# Reading a Binder Against a Hemerythrin-Domain Protein, One Substitution at a Time

The surface in question is a patch of helices with a greasy middle and charged edges. It belongs to a hemerythrin domain-containing protein from Azohydromonas, and our binder, a small protein of three helices, was modelled lying across it. Everything described here, the shapes as well as the rankings, came out of a predictive model, and none of it has been tested at the bench.

The target, possibly one domain of a longer protein: MKPTRDPFALFLGAHDAIRHALAQLEQLAAWPAETPYGDEQRASARDLLGVFEQVIVPHHREEEREFWPLVARADATAEQRESVLGLAQRLQAEHEALERLWAQATRSLHGIAAGQRETVDAQALHRLVEAYRQHAQLEDEVLVPLARCLLSPDAQDRLAIAVLLSRLPAAKWGMV

The binder we started from: MSLREKFREILKEVERELNRLYRKYDEDKEKHGDDGEGYYSSPDYAKIYFLEQAREYLKDVEEEFEEEE

The predicted pose of the binder on its target:
Amino acid sequence: MKPTRDPFALFLGAHDAIRHALAQLEQLAAWPAETPYGDEQRASARDLLGVFEQVIVPHHREEEREFWPLVARADATAEQRESVLGLAQRLQAEHEALERLWAQATRSLHGIAAGQRETVDAQALHRLVEAYRQHAQLEDEVLVPLARCLLSPDAQDRLAIAVLLSRLPAAKWGMV
Amino acid sequence: MSLREKFREILKEVERELNRLYRKYDEDKEKHGDDGEGYYSSPDYAKIYFLEQAREYLKDVEEEFEEEE
Repeated sequence: MKPTRDPFALFLGAHDAIRHALAQLEQLAAWPAETPYGDEQRASARDLLGVFEQVIVPHHREEEREFWPLVARADATAEQRESVLGLAQRLQAEHEALERLWAQATRSLHGIAAGQRETVDAQALHRLVEAYRQHAQLEDEVLVPLARCLLSPDAQDRLAIAVLLSRLPAAKWGMV
Repeated sequence: MSLREKFREILKEVERELNRLYRKYDEDKEKHGDDGEGYYSSPDYAKIYFLEQAREYLKDVEEEFEEEE
């Protein structure tokens, strides 16, 4: 039986949700200028605001509070530890920039949800999409392979537990 | 609590939360008259997507513990 325990797949699955949200925002940005928004576009605007607060920001906090500290504490050479810390610092700064870009790209969503014909800033959205693509690539191709190398199976189990609990309602994960 | 017990309890919570979200989606669709397309875009869909992946992961973990018996 091959091992199928891969907590990094759980961790990276949040990126799929983020990509879906960005694609929806792109659809709003491409909505024809002369066509009124319908109920679906207004609902999409409300949902995207919720995705930011309930999915995207919590995912960033999860990485900052659970994932990166666990990798930084791994048994590693001084050189490996320095690389992890440098990468975490870069990724932290990218989270801050991404959250600012998201706020800029979604400024109009409150108006859209309220029935106004505001437009999504396509230039801000383009910057956000490119920044997320590069950020996710850095995590997928550099951080995760390094973490697979550094984290013991026990540490990977602890990561899995932390990620799983962060996705459940807070009252329930107090049981552990 | 053993590691196996921790994962098993988390699986129970994941399944409970999925059932809650599935019911909420059905209720939201009935109240708002969605044609089904709005479900994909909701924050609840994003949560369901993750929890379904979590369920599959947790079932694989339980299978690995059973092999150790």

In the starting model, the middle of the target's patch was built from Leu10, Ala160, Ile161 and Leu164. Around it sat charged residues: Arg5, Asp6, Asp16, Asp47, Asp157, Arg167 and Lys172. The binder's helix 1 lay along the target's C-terminal stretch, its short helix 2 reached His20 and Asp47, and its helix 3 crossed the middle. Each mutant was compared with the reference, meaning the best design so far.

## The middle of helix 3

We began with Y57V, at a binder position facing the greasy middle. In our computational screen, Y57V was predicted to weaken binding by a large margin, and the reference stayed. The original Tyr57 lay against target residues Arg5, Asp6, Pro7, Leu10, Ala160 and Leu164. With valine, the model no longer placed the binder reliably, so there were no new contacts to read. Valine is much smaller and has no ring, which probably left that broad contact unfilled.

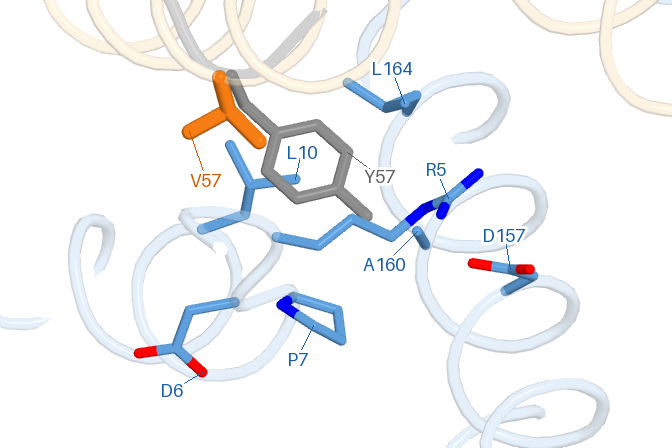
Close-up of Y57V laid onto the earlier design's pose, with the old side chain in gray, the new one in orange, and target residues Arg5, Asp6, Pro7, Leu10, Asp157, Ala160 and Leu164 in blue. These views use one predicted model apiece and draw its polar contacts as dashes; the description keeps to bonds found in a majority of the models.

The next mutant stayed on helix 3 and carried L58A + E63I + F65L. Predicted binding after the three substitutions was about the same, so the reference did not change. Leu58 had rested on the target's Leu164, and the smaller alanine lost that contact. Residue 63 had no steady partner before or after, and residue 65 only grazed Arg5 in both versions. Elsewhere, Tyr40 gained a backbone hydrogen bond to the target's His20, while Tyr57 lost its contact with Leu164. Gains and losses may have offset each other, but the three changes cannot be separated.

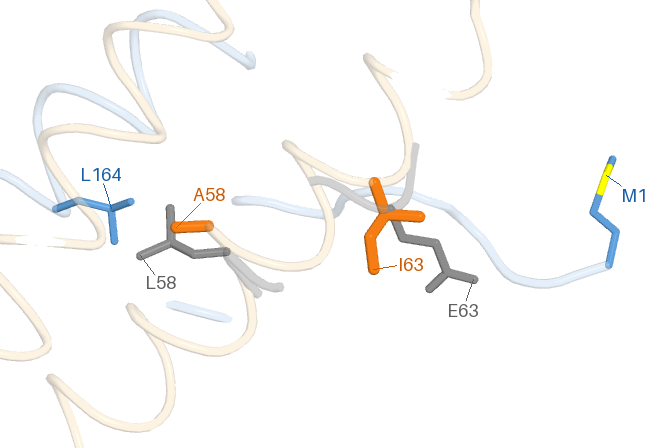
Close-up of L58A and E63I, with target residues Met1 and Leu164 drawn.

Then we returned to position 57 with Y57R. One would expect the Y57R variant, compared with the reference, to bind the target much more weakly, and it was set aside. Arginine is long, so length alone did not rescue this site. Again the model gave no dependable placement. Arginine brings a positive charge and no aromatic ring to a spot lined largely by Pro7, Leu10, Ala160 and Leu164, and that is the likeliest reason for the loss.

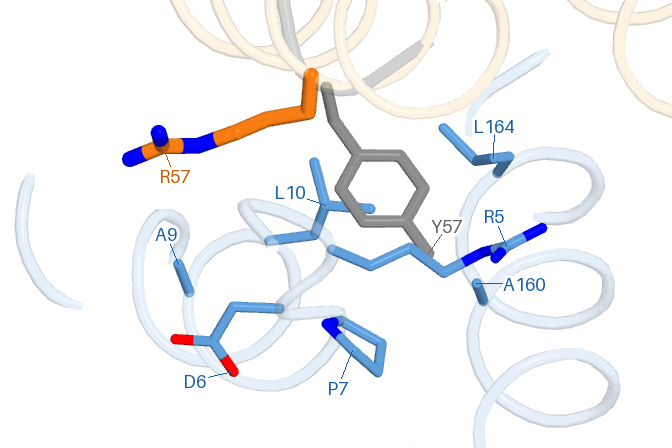
Close-up of Y57R laid onto the earlier design's pose, with target residues Arg5, Asp6, Pro7, Ala9, Leu10, Ala160 and Leu164 drawn.

## The start of helix 3 and the face of helix 1

Pro43 opens the binder's helix 3, and the next mutant was P43Y. In our computational screen, P43Y was predicted to weaken binding, and the reference was kept. The proline had sat against the target's Asp47, Gly50, Val51 and Gln54. The tyrosine made a hydrogen bond to Gln54 and touched Val55, but it gave up Asp47, Gly50 and Val51. Lys47 of the binder also lost its hydrogen bond to Gln54. The bulkier ring probably fitted this close contact less well, and one new hydrogen bond did not make up for it.

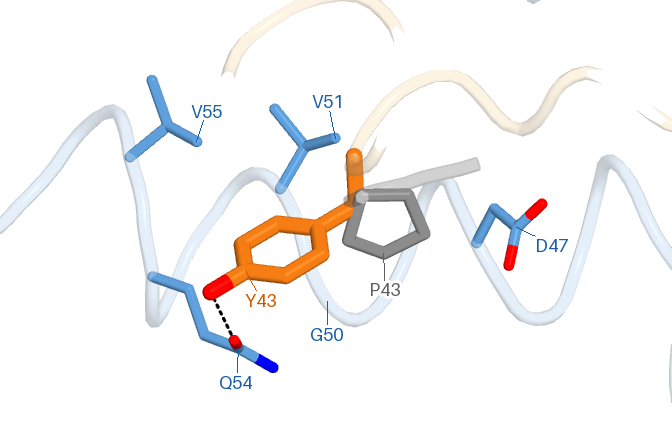
Close-up of P43Y, with target residues Asp47, Gly50, Val51, Gln54 and Val55 drawn.

The following mutant combined E17L on helix 1 with L58M + F65Y on helix 3. Predicted binding after these substitutions was far weaker, and the reference stood. In the reference, Glu17 lay against the target's Pro169, Leu58 against Leu164, and Phe65 only brushed Arg5. None of the three new side chains could be placed with confidence. The contacts therefore do not explain the drop, and we cannot say which substitution caused it.

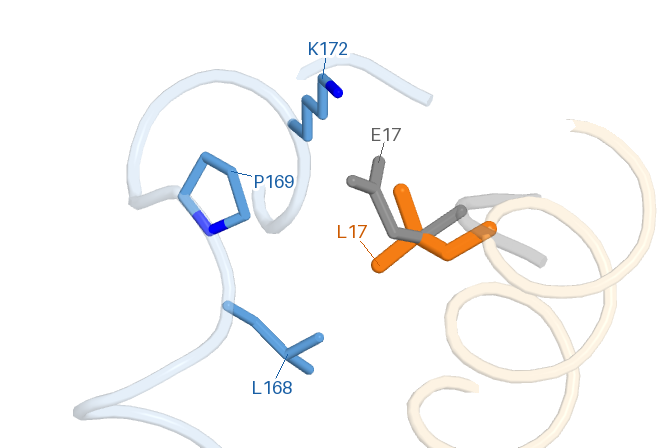
Close-up of E17L, with target residues Leu168, Pro169 and Lys172 drawn.

## The helix 2 corner

On the binder's helix 2 we made a single substitution, S41N. One would expect the S41N variant, compared with the reference, to bind the target more tightly, and it became the new reference. Ser41 had held a hydrogen bond to the target's Asp47. Asn41 lay against Arg46 instead, and the whole binder shifted slightly. After the shift, Ala46 reached Val51 and Leu51 reached Arg167, while Ile10 lost Leu164 and Pro43 lost Asp47. Asparagine is larger than serine and still polar, which may suit this charged corner, but the shift makes it hard to pin the gain on one contact.

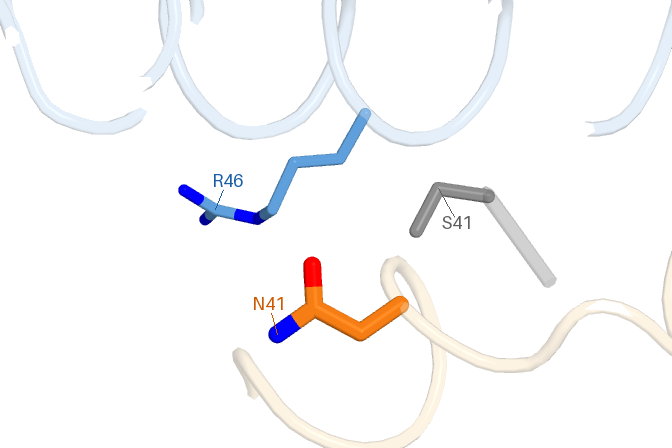
Close-up of S41N with the old binder laid onto the new pose, and target residue Arg46 drawn.

Building on that reference, the next mutant carried E13Y + N41R + E64R. In our computational screen, this combination was predicted to weaken binding severely, and it was not carried forward. Glu13 had packed on Leu168 and paired with Lys172, both on the target. Glu64 had formed a salt bridge with the target's Arg5. The mutant had no dependable placement. Two negative charges were removed beside positive target residues, and two arginines were added, one of them where Arg5 waits. Charge repulsion is a fair suspicion, though the three changes came together.

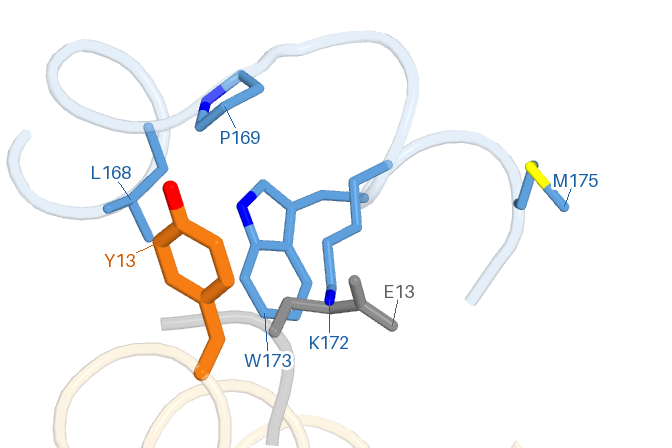
Close-up of E13Y, with target residues Leu168, Pro169, Lys172, Trp173 and Met175 drawn.

Next came E37V + P43I + F50Y. Predicted binding after this set was weaker, and the reference was unchanged. Glu37 had formed a salt bridge with the target's Arg46, and valine left nothing steady there. Ile43 did gain contacts with Asp47, Gly50, Val51 and Gln54, in place of a backbone hydrogen bond to Gln54. Tyr50 kept Arg167 but lost Val55. The missing salt bridge may have contributed, but no single substitution can be blamed.

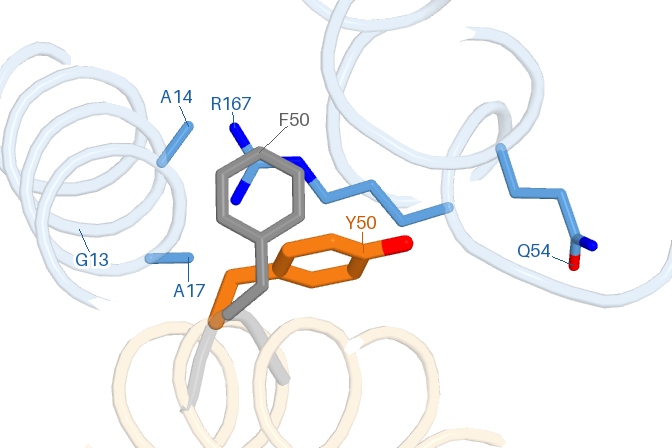
Close-up of F50Y with the old binder laid onto the new pose, and target residues Gly13, Ala14, Ala17, Gln54 and Arg167 drawn.

## Across helix 1 and helix 3

The next mutant changed three aromatic residues at once: F7Y on helix 1, and F50L + Y57F on helix 3. One would expect this variant, compared with the reference, to bind the target more tightly, and it took over as the reference. Tyr7 formed a hydrogen bond to the target's Asp157 while still resting on Ile161 and Leu164. Leu50 exchanged Val55 for Gly13 and Ala14, and kept Arg167. Phe57 touched exactly the residues that Tyr57 had touched, so the ring seems to matter there more than its hydroxyl. The gain belongs to the trio, since none of them was tried alone.

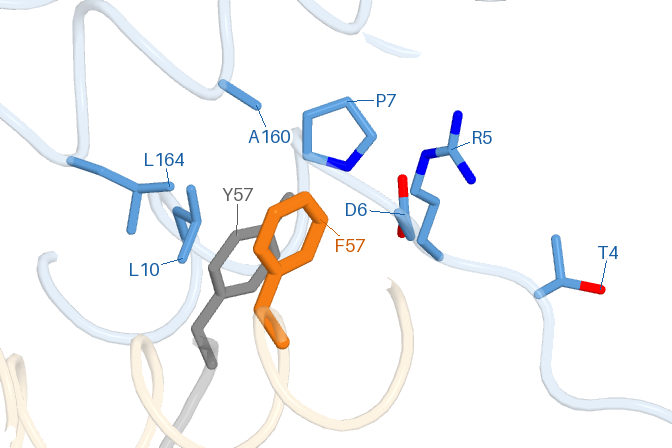
Close-up of Y57F, with target residues Thr4, Arg5, Asp6, Pro7, Leu10, Ala160 and Leu164 drawn.

From there we tried K47Y + L50Q + Q53V, all on helix 3. In our computational screen, the trio was predicted to leave binding about unchanged, so the reference stayed. Lys47 had bonded to the target's Gln54, whereas Tyr47 bonded to the backbone of Arg167. Gln50 kept only Ala14 of the leucine's three partners. Residue 53 grazed Ala9, Leu10 and Gly13 either way. Tyr49 lost its hydrogen bond to Asp16 but reached Ala17. The tally of contacts looks mixed, in keeping with a flat result.

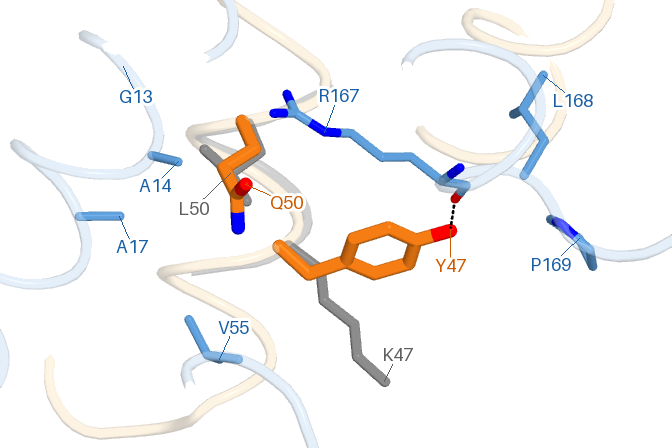
Close-up of L50Q and K47Y, with target residues Gly13, Ala14, Ala17, Val55, Arg167, Leu168 and Pro169 drawn.

We then combined L3T + E13L on helix 1 with S42T in the loop before helix 3. Predicted binding after these changes was about the same, and nothing was carried forward. Thr3 still lay on the target's Asp157. Leu13 kept Leu168 and added Trp173, a greasy contact from a greasy side chain. Thr42 settled on Asp47, where serine had only grazed it. These extra contacts brought no predicted benefit, and the contacts don't tell us why.

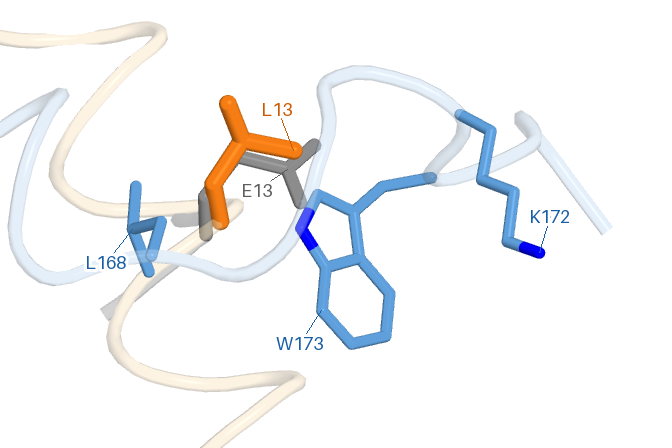
Close-up of E13L, with target residues Leu168, Lys172 and Trp173 drawn.

## Along helix 3 and its flanks

Toward the end of helix 3 we made D60E. One would expect the D60E variant, compared with the reference, to bind the target about equally tightly, and the reference stayed. Asp60 had no steady partner. The longer glutamate only grazed the target's Arg5. The charge was the same, and the added reach seems to have bought very little.

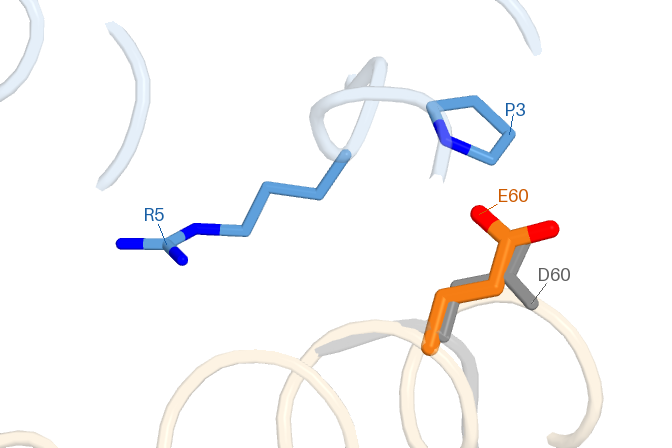
Close-up of D60E, with target residues Pro3 and Arg5 drawn.

The next mutant joined R16E on helix 1, N41H on helix 2 and L50W on helix 3. In our computational screen, it was predicted to weaken binding, and it was dropped. Glu16 removed a like charge near the target's Lys172, yet made no steady contact. Asn41, which in this reference bonded to His20 and lay against Gln24 and Asp47, gave way to a histidine that only skimmed Glu40, Ala43 and Ser44. Trp50 spread over Ala14, Val55, Pro58, His59, Glu62 and Arg167, while Pro43 lost Gly50 and Val51. The large tryptophan may have disturbed its neighbors, but the lost asparagine contacts are an equally plausible cause.

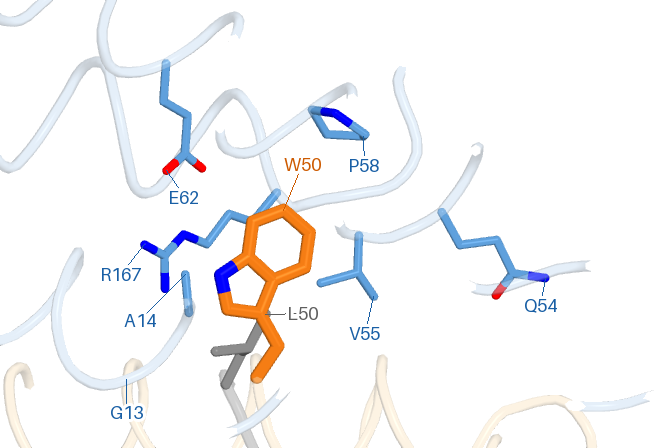
Close-up of L50W, with target residues Gly13, Ala14, Gln54, Val55, Pro58, Glu62 and Arg167 drawn.

Ala46, near the start of helix 3, was changed in A46M. Predicted binding after A46M was about the same, so the reference held. Alanine had barely reached the target's Val55, while methionine covered Ala21, Val51 and Val55. At the same time Tyr49 gave up Gly13 and Asp16, including its hydrogen bond to Asp16, and moved onto Ala17. The larger side chain's gain was probably offset by what the tyrosine lost.

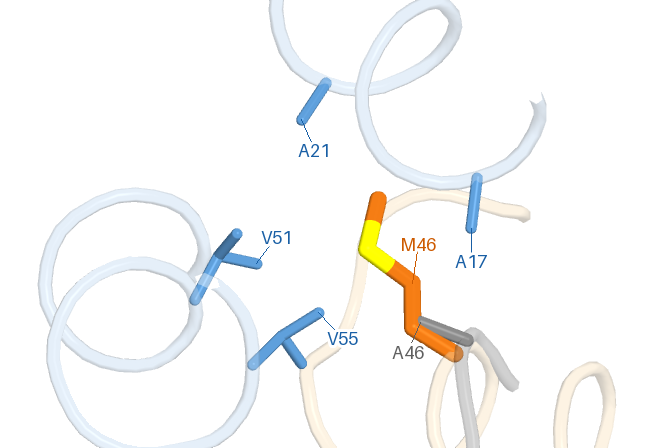
Close-up of A46M, with target residues Ala17, Ala21, Val51 and Val55 drawn.

In the loop before helix 2 we tried G36A. One would expect the G36A variant, compared with the reference, to bind the target about as tightly, and it was not adopted. Neither residue touched the target steadily, so a small change there had little to act on.

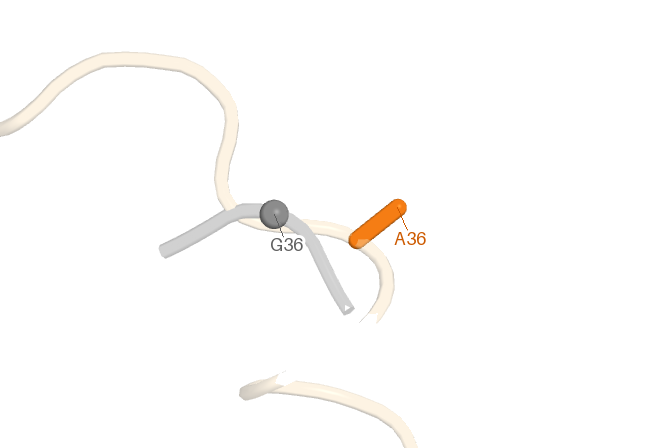
Close-up of G36A, where no target residue is close enough to be drawn.

## From helix 2 to the far end of helix 3

Tyr40 on helix 2 became lysine in Y40K. In our computational screen, Y40K was predicted to leave binding about unchanged, and the reference was retained. The tyrosine's contact was a hydrogen bond from its backbone to the target's His20, and its side chain had no listed partner. Lysine only grazed His20. Losing that one bond evidently cost little in the model.

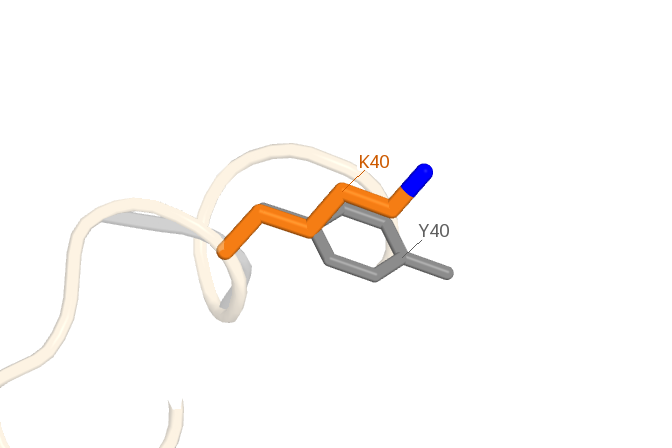
Close-up of Y40K, where no target residue is close enough to be drawn.

At the far end of helix 3 we combined D60F + E64D + E67Y. Predicted binding after the three substitutions was about the same, and the reference stayed. Phe60 lay on the target's Arg5, and Tyr67 on Lys2. Asp64 kept the hydrogen bond to the backbone of Arg5 but lost the salt bridge and the contact with Thr4, perhaps because aspartate is shorter. The new aromatic contacts may have compensated for that loss.

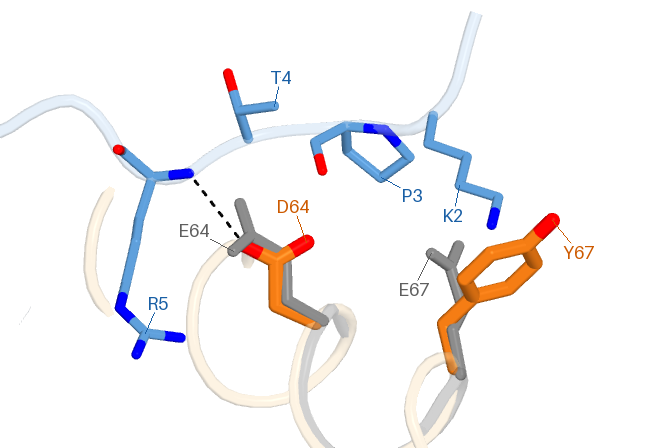
Close-up of E64D and E67Y, with target residues Lys2, Pro3, Thr4 and Arg5 drawn.

The last mutant was L51F, also on helix 3. One would expect the L51F variant, compared with the reference, to bind the target about as tightly, so it was not taken up. Leu51 had only brushed Arg167 and Leu168 on the target, and the larger phenylalanine lay firmly on both. Meanwhile Tyr7 lost Leu164 and Leu50 lost Arg167, which may have cancelled the gain.

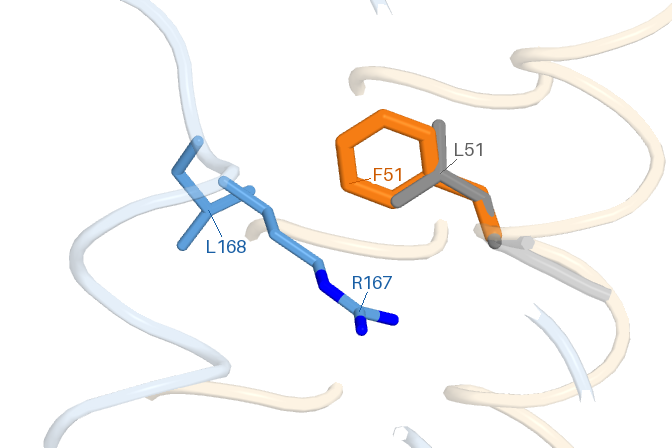
Close-up of L51F, with target residues Arg167 and Leu168 drawn.

The best design overall was therefore the one carrying S41N + F7Y + F50L + Y57F, predicted to bind far better than the starting design.

The final binder: MSLREKYREILKEVERELNRLYRKYDEDKEKHGDDGEGYYNSPDYAKIYLLEQAREFLKDVEEEFEEEE

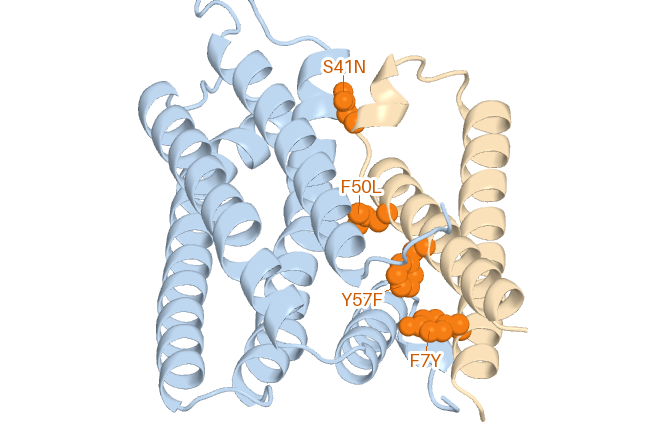
The whole final complex, with the target in pale blue, the binder in pale orange, and the side chains that differ from the start shown as orange spheres.

## What this surface asks of a binder

The clearest lesson sits at binder position 57. The predictions favor an aromatic ring against the target's Leu10, Ala160 and Leu164. Valine and arginine each failed badly there alone, while phenylalanine kept every contact within a winning set.

At position 41 they favor asparagine, a modest polar side chain among His20, Gln24 and Asp47. Arginine and histidine appeared there only in losing combinations, so the case against them is weaker. At position 43 they favor compact proline: tyrosine alone was worse, and isoleucine came in a losing set.

Tyrosine at position 7 and leucine at position 50 arrived together with Phe57, so their separate worth is unproven. Tyr7 at least pairs a ring for the greasy patch with a hydrogen bond to Asp157. At position 50, the sets with tyrosine or tryptophan lost and the set with glutamine broke even, so bulk there deserves caution.

Near Arg5, an acidic residue at position 64 looks sensible. Aspartate was tolerated in company, and arginine belonged to a set that failed. Position 13 accepted leucine in a neutral set, so its negative charge does not look essential.

Finally, the predictions advise against counting contacts. Larger side chains at positions 46 and 51 touched more of the target without any predicted gain, while neighboring residues lost their hold. On this surface, a new contact seems to help only when the contacts around it survive.